The target was the sulfur carrier protein ThiS from Bacteroidota.

Target sequence: MKIILNNREEVFEQDKITVNQLLELKSFSFKMLVIKLNGQLIKKTDYDTTFVQDGDDLMVLHLISGG

Starting antibody Fv, with VH and VL each numbered sequentially: VH: QVQLQESGPGLVKPSETLSLTCTVSGGSVSDEYSAWGWIRQPPGKGLEWIGSILYDGQKNYNPSLKSRVTISVDTSKNQFSLKMNSMTAADTAVYYCARIYFVIHEEHPGRLIVYIDYWGQGTLVTVSS VL: QSALTQPPSVSGAPGQRVAISCTGSSANVGRFDGFHWYQQLPRTAPKLLIYGNSKRASGVPDRFSGSQSGTSASLVITGLQPEDEADYFCQSGDEITDSRVFGTGTKVTVL

A model of the two together, with the target as the first chain:
């Protein structure tokens, strides 16, 4: 699949993966994240059930501790 | 305008649990670009961050306090709360609730600018010895 | 927990310029988050003054300005007024400890 990740084009071998699978593939290890998929905020409890696929616009924002 | 007001007991005995509540008006504890936090200030001293809770229930605590702190949200009352176990005289302070706001960083992809834009008036908590 | 180092006090006469430094102990403090400044008037809660190094909060006079250089930040007050007598705290995030840190605080005295 081809997506926009943090305003840059990114290509993955997989056609469809969960948000958590994408975080693992990118080695995003930050403790707290704010995630927007196609302009919508995704709750952390939904990371395993929310899919990213071809043409999606994903923002993975690092939230430093304290909010 | 968002307004924050702390409530709870002003006096706590050593070894007991502090319980504070912050009531939010002019805004919602469910706001997507906000986290809700607690800060304390011993009399005549500096500010110490305690912790915060994000819109989706993610929590972050000061590592030195983490073992005795719990922050929670009650969306039906538009409130968030602090519980701190095992209080000692060193915990005597003014306790502030706060709204923490974040904005997408324009120059650093994937980063946020994170700051406190509203503070409560503060409530003095004294741990009697 | 790490703190940002500030001078304990600075003073100036009305109309003068004062500057308050805020220095991190690590290169990772304030690198992306920037530095934020809070004013605490006597016996009141802190309020936001500057965020993101240099952006003034609503209603803050333009005689207050902020900047960052490396792991250090500066708050400058020009045209010092008697009502500026307060404690000033910087704040930023530390990406290594994943925590929010406050400066040690600076008392501004207007002579």
């Amino acid at each position: 699949m081809k997506i926009i990740l943090n305003n840059r084009e990114e290509v993955f071998e997989q056609d469809k993966i969960t948000v958590n699978q994408l975080l693992e593939l990118k080695s995003f290890s930050f403790k707290m994240l704010v995630i927007k998929l196609n302009g919508q905020l995704i709750k952390k409890t939904d990371y395993d059930t929310t899919f990213v696929q071809d043409g999606d616009d994903l923002m993975v924002l690092h939230l430093i501790s304290g909010g | 305008q968002v307004q924050l007001q702390e409530s709870g007991p002003g006096l706590v005995k050593p070894s007991e649990t502090l319980s504070l509540t912050c009531t939010v008006s002019g805004g919602s504890v469910s706001d997507e670009y906000s986290a809700w936090g607690w800060i304390r200030q011993p009399p005549g001293k500096g500010l110490e961050w305690i912790g915060s809770i994000l819109y989706d229930g993610q929590k972050n605590y000061n590592p030195s306090l983490k073992s005795r702190v719990t922050i929670s949200v009650d969306t039906s009352k538009n409130q968030f709360s602090l519980k701190m176990n095992s209080m000692t005289a060193a915990d005597t302070a003014v306790y502030y609730c706060a709204r923490i706001y974040f904005v997408i960083h324009e120059e650093h992809p994937g980063r946020l600018i994170v700051y406190i834009d509203y503070w409560g008036q503060g409530t003095l908590v004294t741990v009697s010895s | 927990q790490s703190a940002l180092t500030q001078p304990p006090s600075v003073s100036g006469a009305p109309g003068q310029r004062v500057a308050i430094s805020c220095t991190g102990s690590s290169a990772n403090v304030g690198r992306f988050d920037g530095f934020h400044w809070y004013q605490q008037l006597p016996r009141t809660a802190p309020k936001l003054l500057i965020y993101g190094n240099s952006k003034r909060a609503s209603g803050v006079p333009d005689r207050f300005s902020g900047s960052q250089s490396g792991t250090s930040a500066s708050l400058v007050i020009t045209g010092l007024q008697p009502e500026d007598e307060a404690d000033y705290f910087c704040q930023s995030g530390d990406e290594i400890t994943d925590s929010r840190v406050f400066g040690t605080g600076t008392k501004v005295t207007v002579l």

All structures and effects were computed, and none was measured in the laboratory.

## Mutant 1

The VH p.Leu112Phe mutation seemed to hurt predicted binding. In CDR-H3, the leucine had packed against target Leu61 and Leu63. The mutant could not be placed reliably, so crowding by the rigid aromatic ring remained only a possible explanation.

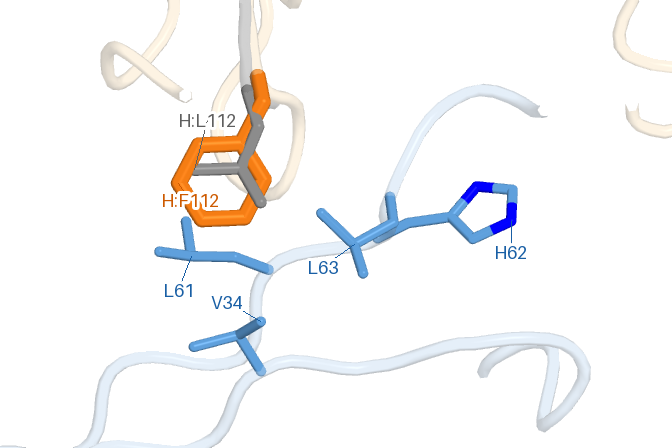
VH p.Leu112Phe near target Leu61, His62 and Leu63, with the old side chain gray, the new one orange and target residues blue. Here and below, any dashes link polar atoms that lie close in one sampled model; the text counts only contacts that most of the models share.

## Mutant 2

The short version for VH p.Tyr33Leu and p.Tyr55Val with VL p.Gly93Glu: worse predicted binding. VH Tyr33 had hydrogen-bonded to target Lys36, while VH Tyr55 had rested on target Leu41 and bonded to the Ile42 backbone. Neither aliphatic replacement could offer a side-chain hydrogen bond. VL Gly93 had only grazed target Ile64. No dependable model of the complex emerged.

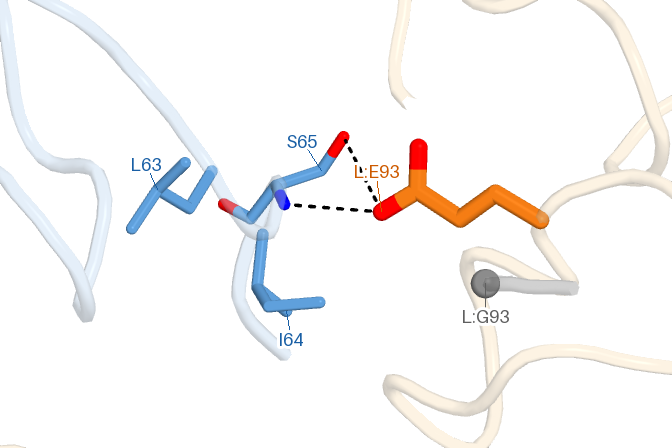
VL p.Gly93Glu near target Leu63, Ile64 and Ser65.

## Mutant 3

VH p.Tyr55Lys with p.Ile100Leu, compared with the incumbent, produced looser predicted binding. The first put a charge beside hydrophobic target Leu41, and the second reshaped a CDR-H3 side chain that had met the target's terminal Gly67. The binding mode was uncertain, and either could have been responsible.

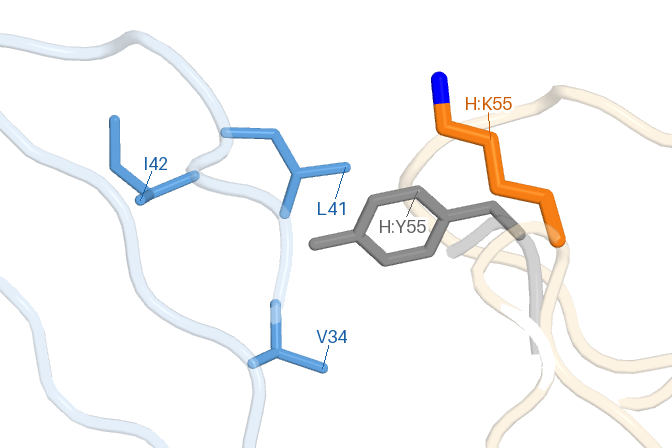
VH p.Tyr55Lys near target Val34, Leu41 and Ile42.

## Mutant 4

All told, the VH p.Tyr55Phe and p.Val114Phe mutant was predicted to bind more weakly. It removed the hydroxyl from VH Tyr55 and introduced a bulky ring where VH Val114 had contacted target Gly67. Its new contacts could not be established.

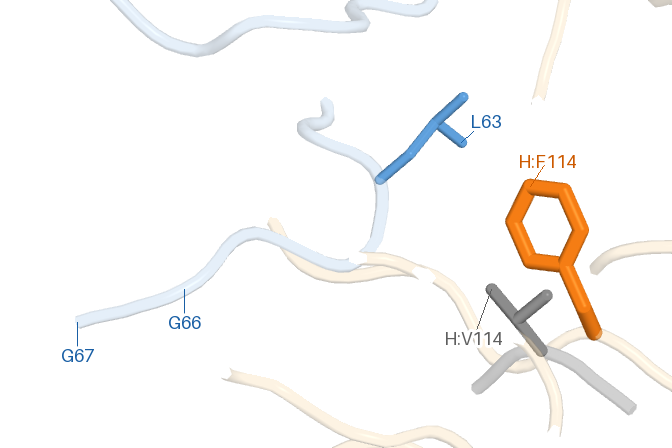
VH p.Val114Phe near target Leu63, Gly66 and Gly67.

## Mutant 5

Against the target, VH p.Phe102Asp with p.Pro109Val performed worse than the incumbent in prediction. VH Phe102 had covered target Val34, Leu63 and Gly67, whereas VH Pro109 had merely brushed target Asn6. A carboxylate would plausibly suit that nonpolar patch poorly, although no reliable complex was obtained.

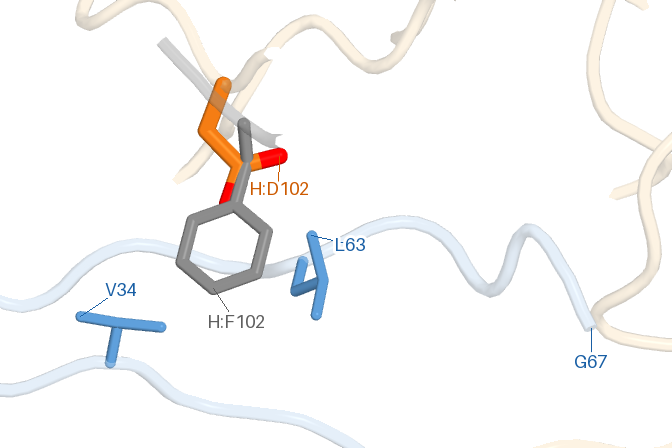
VH p.Phe102Asp near target Val34, Leu63 and Gly67.

## Mutant 6

VL p.Asp33Gly with p.Asp98Phe appeared to weaken modelled binding. VL Asp33 had scarcely reached target Ile64, but VL Asp98 in CDR-L3 had packed on target Lys31 and Ser65 and hydrogen-bonded to the latter. Losing its polar side chain may have mattered, though the mutant's placement was unresolved.

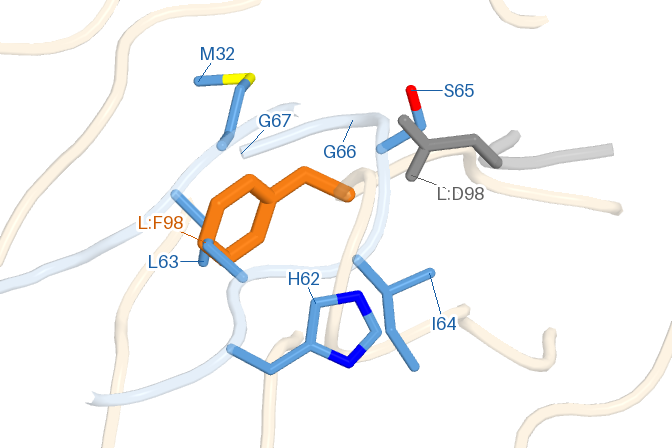
VL p.Asp98Phe, overlaid on the earlier design's pose, near target Ile64, Ser65 and Gly66.

## Mutant 7

In brief, VH p.Leu112Gly with VL p.Asp98Glu was predicted to bind better, and it became the incumbent. VH Gly112 exchanged packing on target Leu61 and Leu63 for a main-chain hydrogen bond with His62, while VH Phe102 and Val114 took up those leucines, respectively. The longer VL Glu98 left target Ser65, packing on Phe30 and Lys31 and bonding to the Lys31 backbone. Some contacts with the target's C-terminal tail were lost. Neither mutation was tested alone.

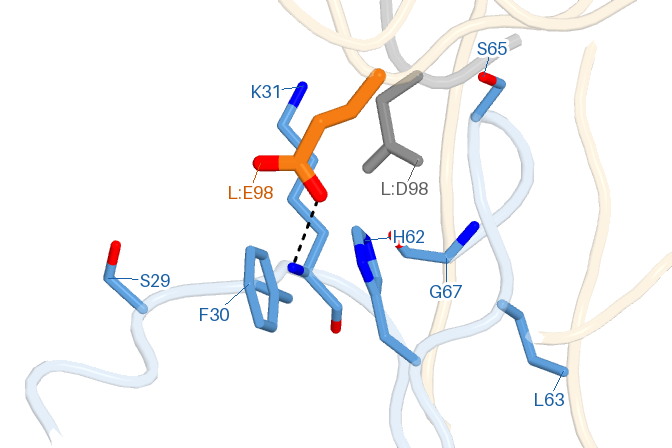
VL p.Asp98Glu near target Phe30, Lys31 and Ser65.

## Mutant 8

VH p.Tyr55Lys and p.Val114Ile with VL p.Gly93Arg gave far looser predicted binding than the incumbent. The original residues had lain against target Leu41, against Leu63 and marginally beside Ser65, respectively. Added positive charge near a lysine-bearing surface, or added bulk near the tail, may have interfered, but no trustworthy structure resulted.

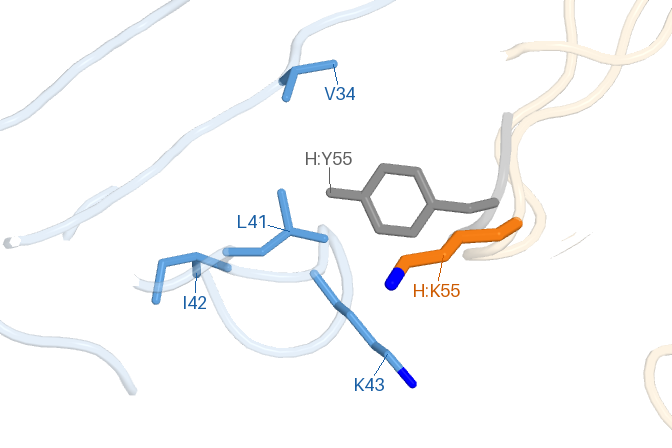
VH p.Tyr55Lys, overlaid on the earlier design's pose, near target Leu41, Ile42 and Lys43.

## Mutant 9

Overall, VH p.Gly110Ser with VL p.Asp94Glu was expected to bind more weakly. VH Ser110 kept the main-chain bond to target His62 and added packing on Phe28, while VL Glu94 lost only a faint contact with target Ser65. These contacts did not explain the decline.

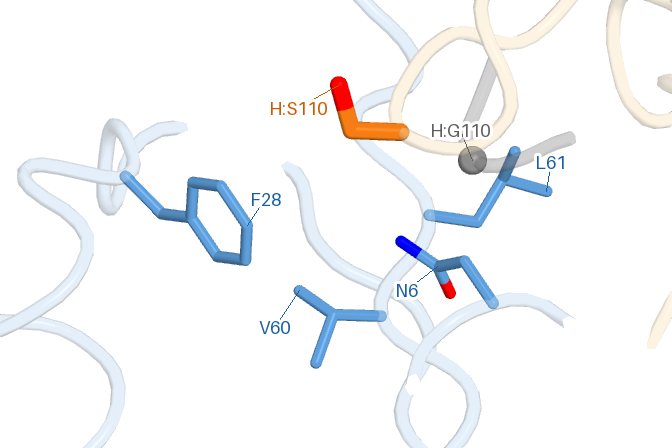
VH p.Gly110Ser near target Asn6, Phe28 and Leu61.

## Mutant 10

VH p.Val114Ser outperformed the incumbent in prediction and replaced it. The valine had packed on target Leu63, whereas the serine hydrogen-bonded to Ser65. Target Gly67 also gained packing from VH Ala35, and its backbone gained hydrogen bonds from VH Ser52 and VL Arg100. This isolated mutation suggested that a small hydroxyl suited the tail, where glycines leave the polar backbone exposed.

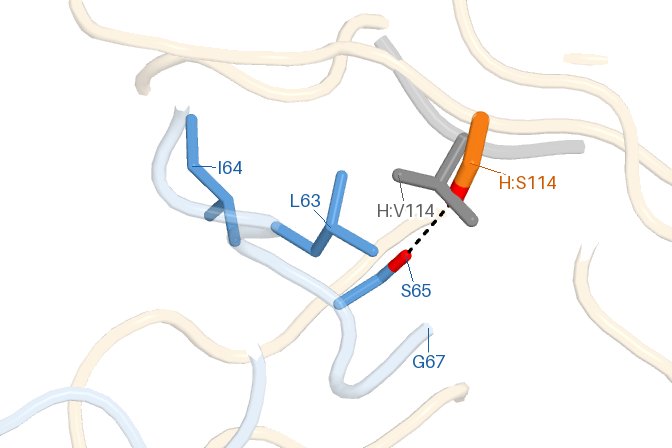
VH p.Val114Ser near target Leu63, Ser65 and Gly67.

## Mutant 11

VH p.Tyr55Glu with p.Gly110Ser seemed to hurt predicted binding severely. VH Tyr55 had packed on target Leu41 and Lys43, and VH Gly110 had bonded through its backbone to target His62. Glutamate might have paired with the lysine, but no credible complex formed. Both mutants carrying VH Ser110 had now declined, although neither isolated it.

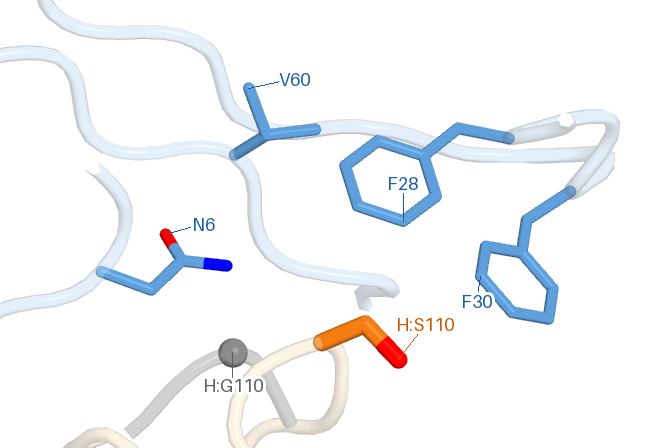
VH p.Gly110Ser near target Asn6, Phe28 and Phe30.

## Mutant 12

The short version for VL p.Gly93Ala with p.Arg100Ser: better predicted binding, and both were carried forward. The methyl of VL Ala93 packed on target Ile64. VL Ser100 gave up the arginine's bonds to target Ser65, but kept one to the Gly67 backbone and packed on that residue. VL Gln91 gained a bond there as VH Ser52 lost one. The shorter side chain may have let the tail settle differently.

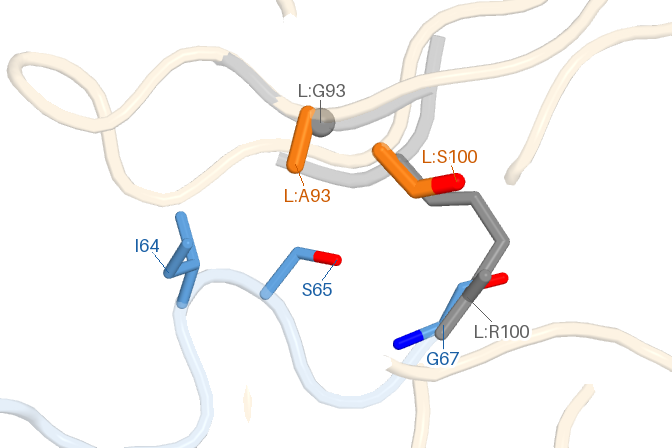
VL p.Arg100Ser and p.Gly93Ala near target Ile64, Ser65 and Gly67.

## Mutant 13

VH p.Tyr55Gln and p.Lys59Thr with VL p.Asp33Met produced tighter predicted binding, giving a new incumbent. In CDR-L1, VL Met33 packed on target Ile64 and Gly67, a plausible nonpolar gain over the aspartate's glancing contact. VH Gln55 only skimmed target Leu41 and Lys43, so the tyrosine's packing was dispensable here. VH Thr59 remained peripheral to target Lys31 and Met32, and VH Ser114 gained a bond to the target Ile64 backbone. Individual contributions were not separable.

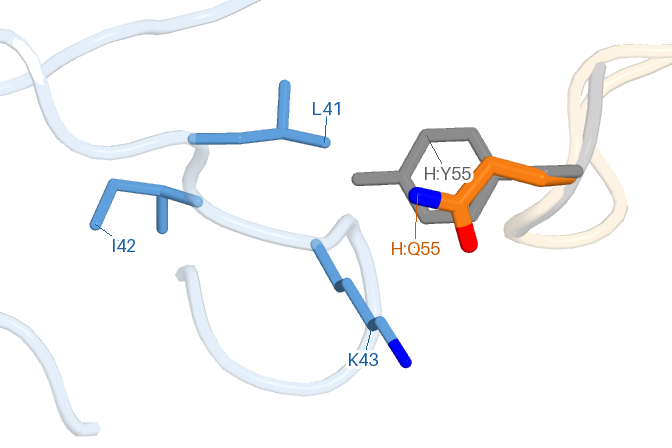
VH p.Tyr55Gln near target Leu41, Ile42 and Lys43.

## Mutant 14

All told, VH p.Tyr33Asp with p.Gly112Leu was predicted to bind about as well as the incumbent, which was retained. VH Asp33 lost the hydrogen bond to target Lys36. The restored VH Leu112 kept the main-chain bond to target His62 and packed on Val34, Leu61, His62 and Leu63, but VH Phe102 and Ile104 lost target Leu61 and Met59, respectively. Gains and losses may have cancelled.

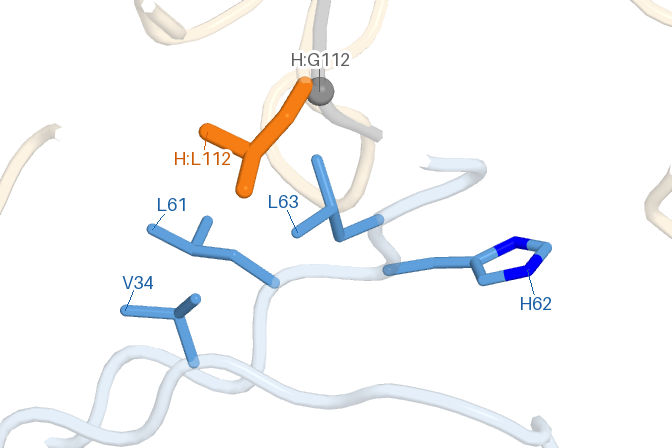
VH p.Gly112Leu near target Val34, Leu61, His62 and Leu63.

## Mutant 15

VH p.Tyr33Glu and p.Ile104Leu with VL p.Met33Asp performed on par with the incumbent in prediction and was not adopted. VH Glu33 lost target Lys36 despite its complementary charge, VH Leu104 kept target Leu61 but not Met59, and VL Asp33 hardly reached target Ile64. New bonds to the backbone of the target's tail, from VH Ser52 and Asn60, perhaps compensated.

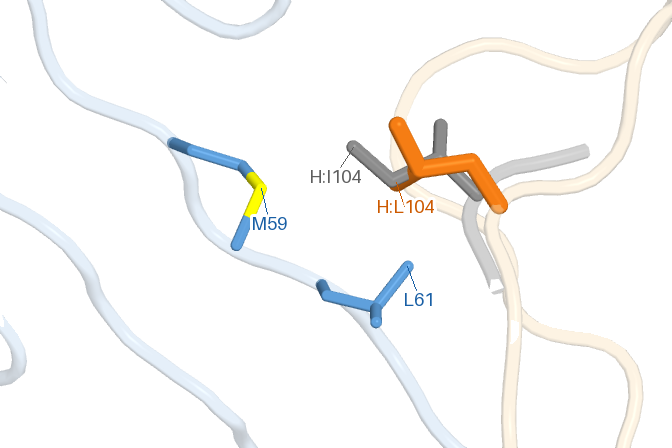
VH p.Ile104Leu near target Met59 and Leu61.

## Mutant 16

VL p.Glu95Arg appeared to impair modelled binding. The glutamate had lightly touched target Phe30 and Ile64, and the arginine grazed only Ile64. VH Arg111 also lost target Phe30, and packing on the tail diminished. The charge reversal may have been unfavorable near target Lys31, although no direct contact showed this.

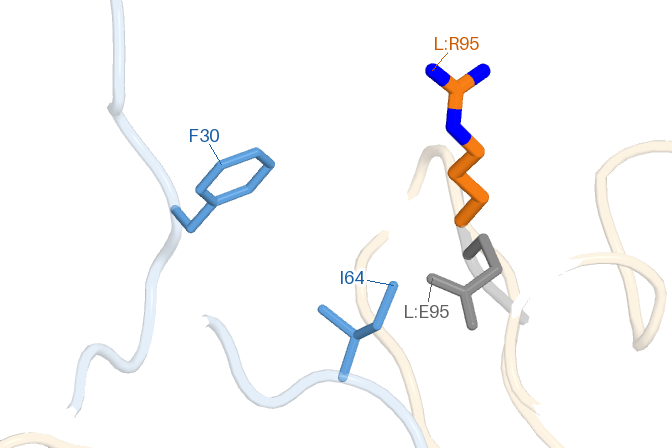
VL p.Glu95Arg near target Phe30 and Ile64.

## Mutant 17

In brief, VH p.Ile104Leu with VL p.Glu95Arg and p.Ser100Ala was expected to bind far worse. VH Leu104 preserved packing on target Met59 and Leu61, while VL Arg95 made no stable contact. Lacking a hydroxyl, VL Ala100 lost the bond to the target Gly66 backbone and packed on Ser65 instead. That loss may have compounded the cost of the arginine.

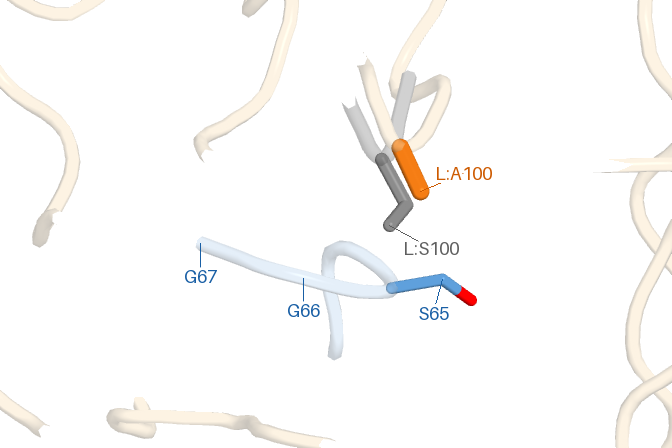
VL p.Ser100Ala near target Ser65, Gly66 and Gly67.

## Mutant 18

VH p.Ile100Ala with p.Pro109Ser, compared with the incumbent, produced much looser predicted binding. VH Ala100 lost the isoleucine's packing on target Gly66. VH Ser109 kept target Asn6 and bonded to its backbone but lost Asn7, and neighboring VH Gly110 lost a bond to target His62. Reduced packing and a more flexible CDR-H3 were both plausible causes.

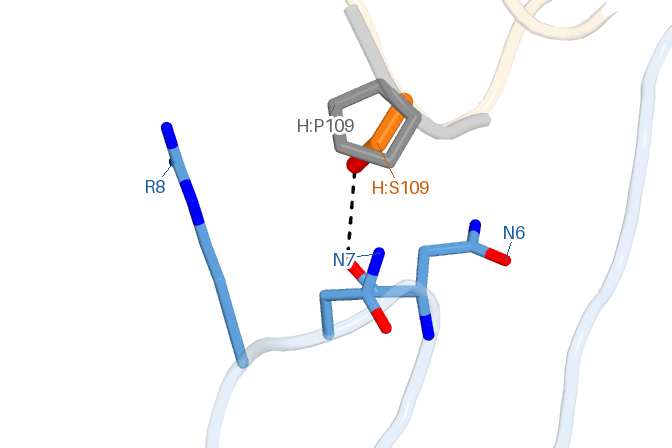
VH p.Pro109Ser near target Asn6, Asn7 and Arg8.

## Final design

Mutant 13 was the best overall, with a confidently modelled interface and far better predicted binding than the start. It carried VH p.Tyr55Gln, p.Lys59Thr, p.Leu112Gly and p.Val114Ser, and VL p.Asp33Met, p.Gly93Ala, p.Asp98Glu and p.Arg100Ser.

Final sequence: VH: QVQLQESGPGLVKPSETLSLTCTVSGGSVSDEYSAWGWIRQPPGKGLEWIGSILQDGQTNYNPSLKSRVTISVDTSKNQFSLKMNSMTAADTAVYYCARIYFVIHEEHPGRGISYIDYWGQGTLVTVSS VL: QSALTQPPSVSGAPGQRVAISCTGSSANVGRFMGFHWYQQLPRTAPKLLIYGNSKRASGVPDRFSGSQSGTSASLVITGLQPEDEADYFCQSADEITESSVFGTGTKVTVL

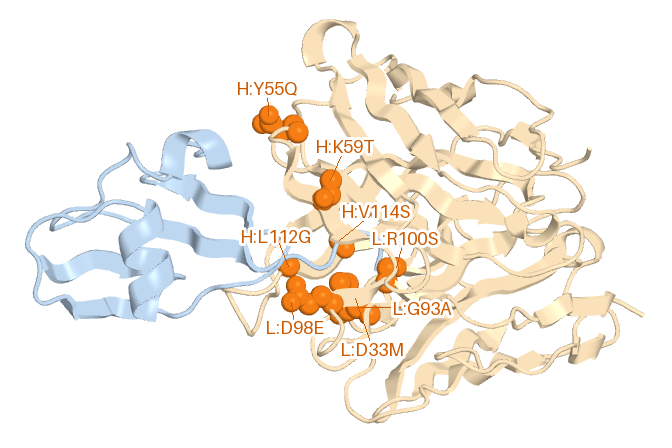
The final complex, with the target pale blue, the binder pale orange and side chains differing from the start as orange spheres.

The predictions favored small hydroxyl side chains along the backbone of the target's Ile64 to Gly67 tail, at VH Ser114, the only isolated gain, and at VL Ser100. Nonpolar VL Met33 and Ala93 covered target Ile64, and VH Ile100 met Gly66. Hydrophobic VH Leu54, Phe102 and Ile104 covered target Met32, Val34, Met59, Leu61 and Leu63. VH Gly110 and Gly112 held target His62 through main-chain bonds, with leucine also tolerated at VH 112. VL Glu98 engaged target Phe30 and Lys31.

The predictions disfavored phenylalanine at VH 112 and arginine at VL 95. With less certainty, because the mutations came in combination, they also disfavored charge at VH 55 or 102, added bulk at VH 114, serine at VH 109 or 110, and alanine at position 100 of either chain.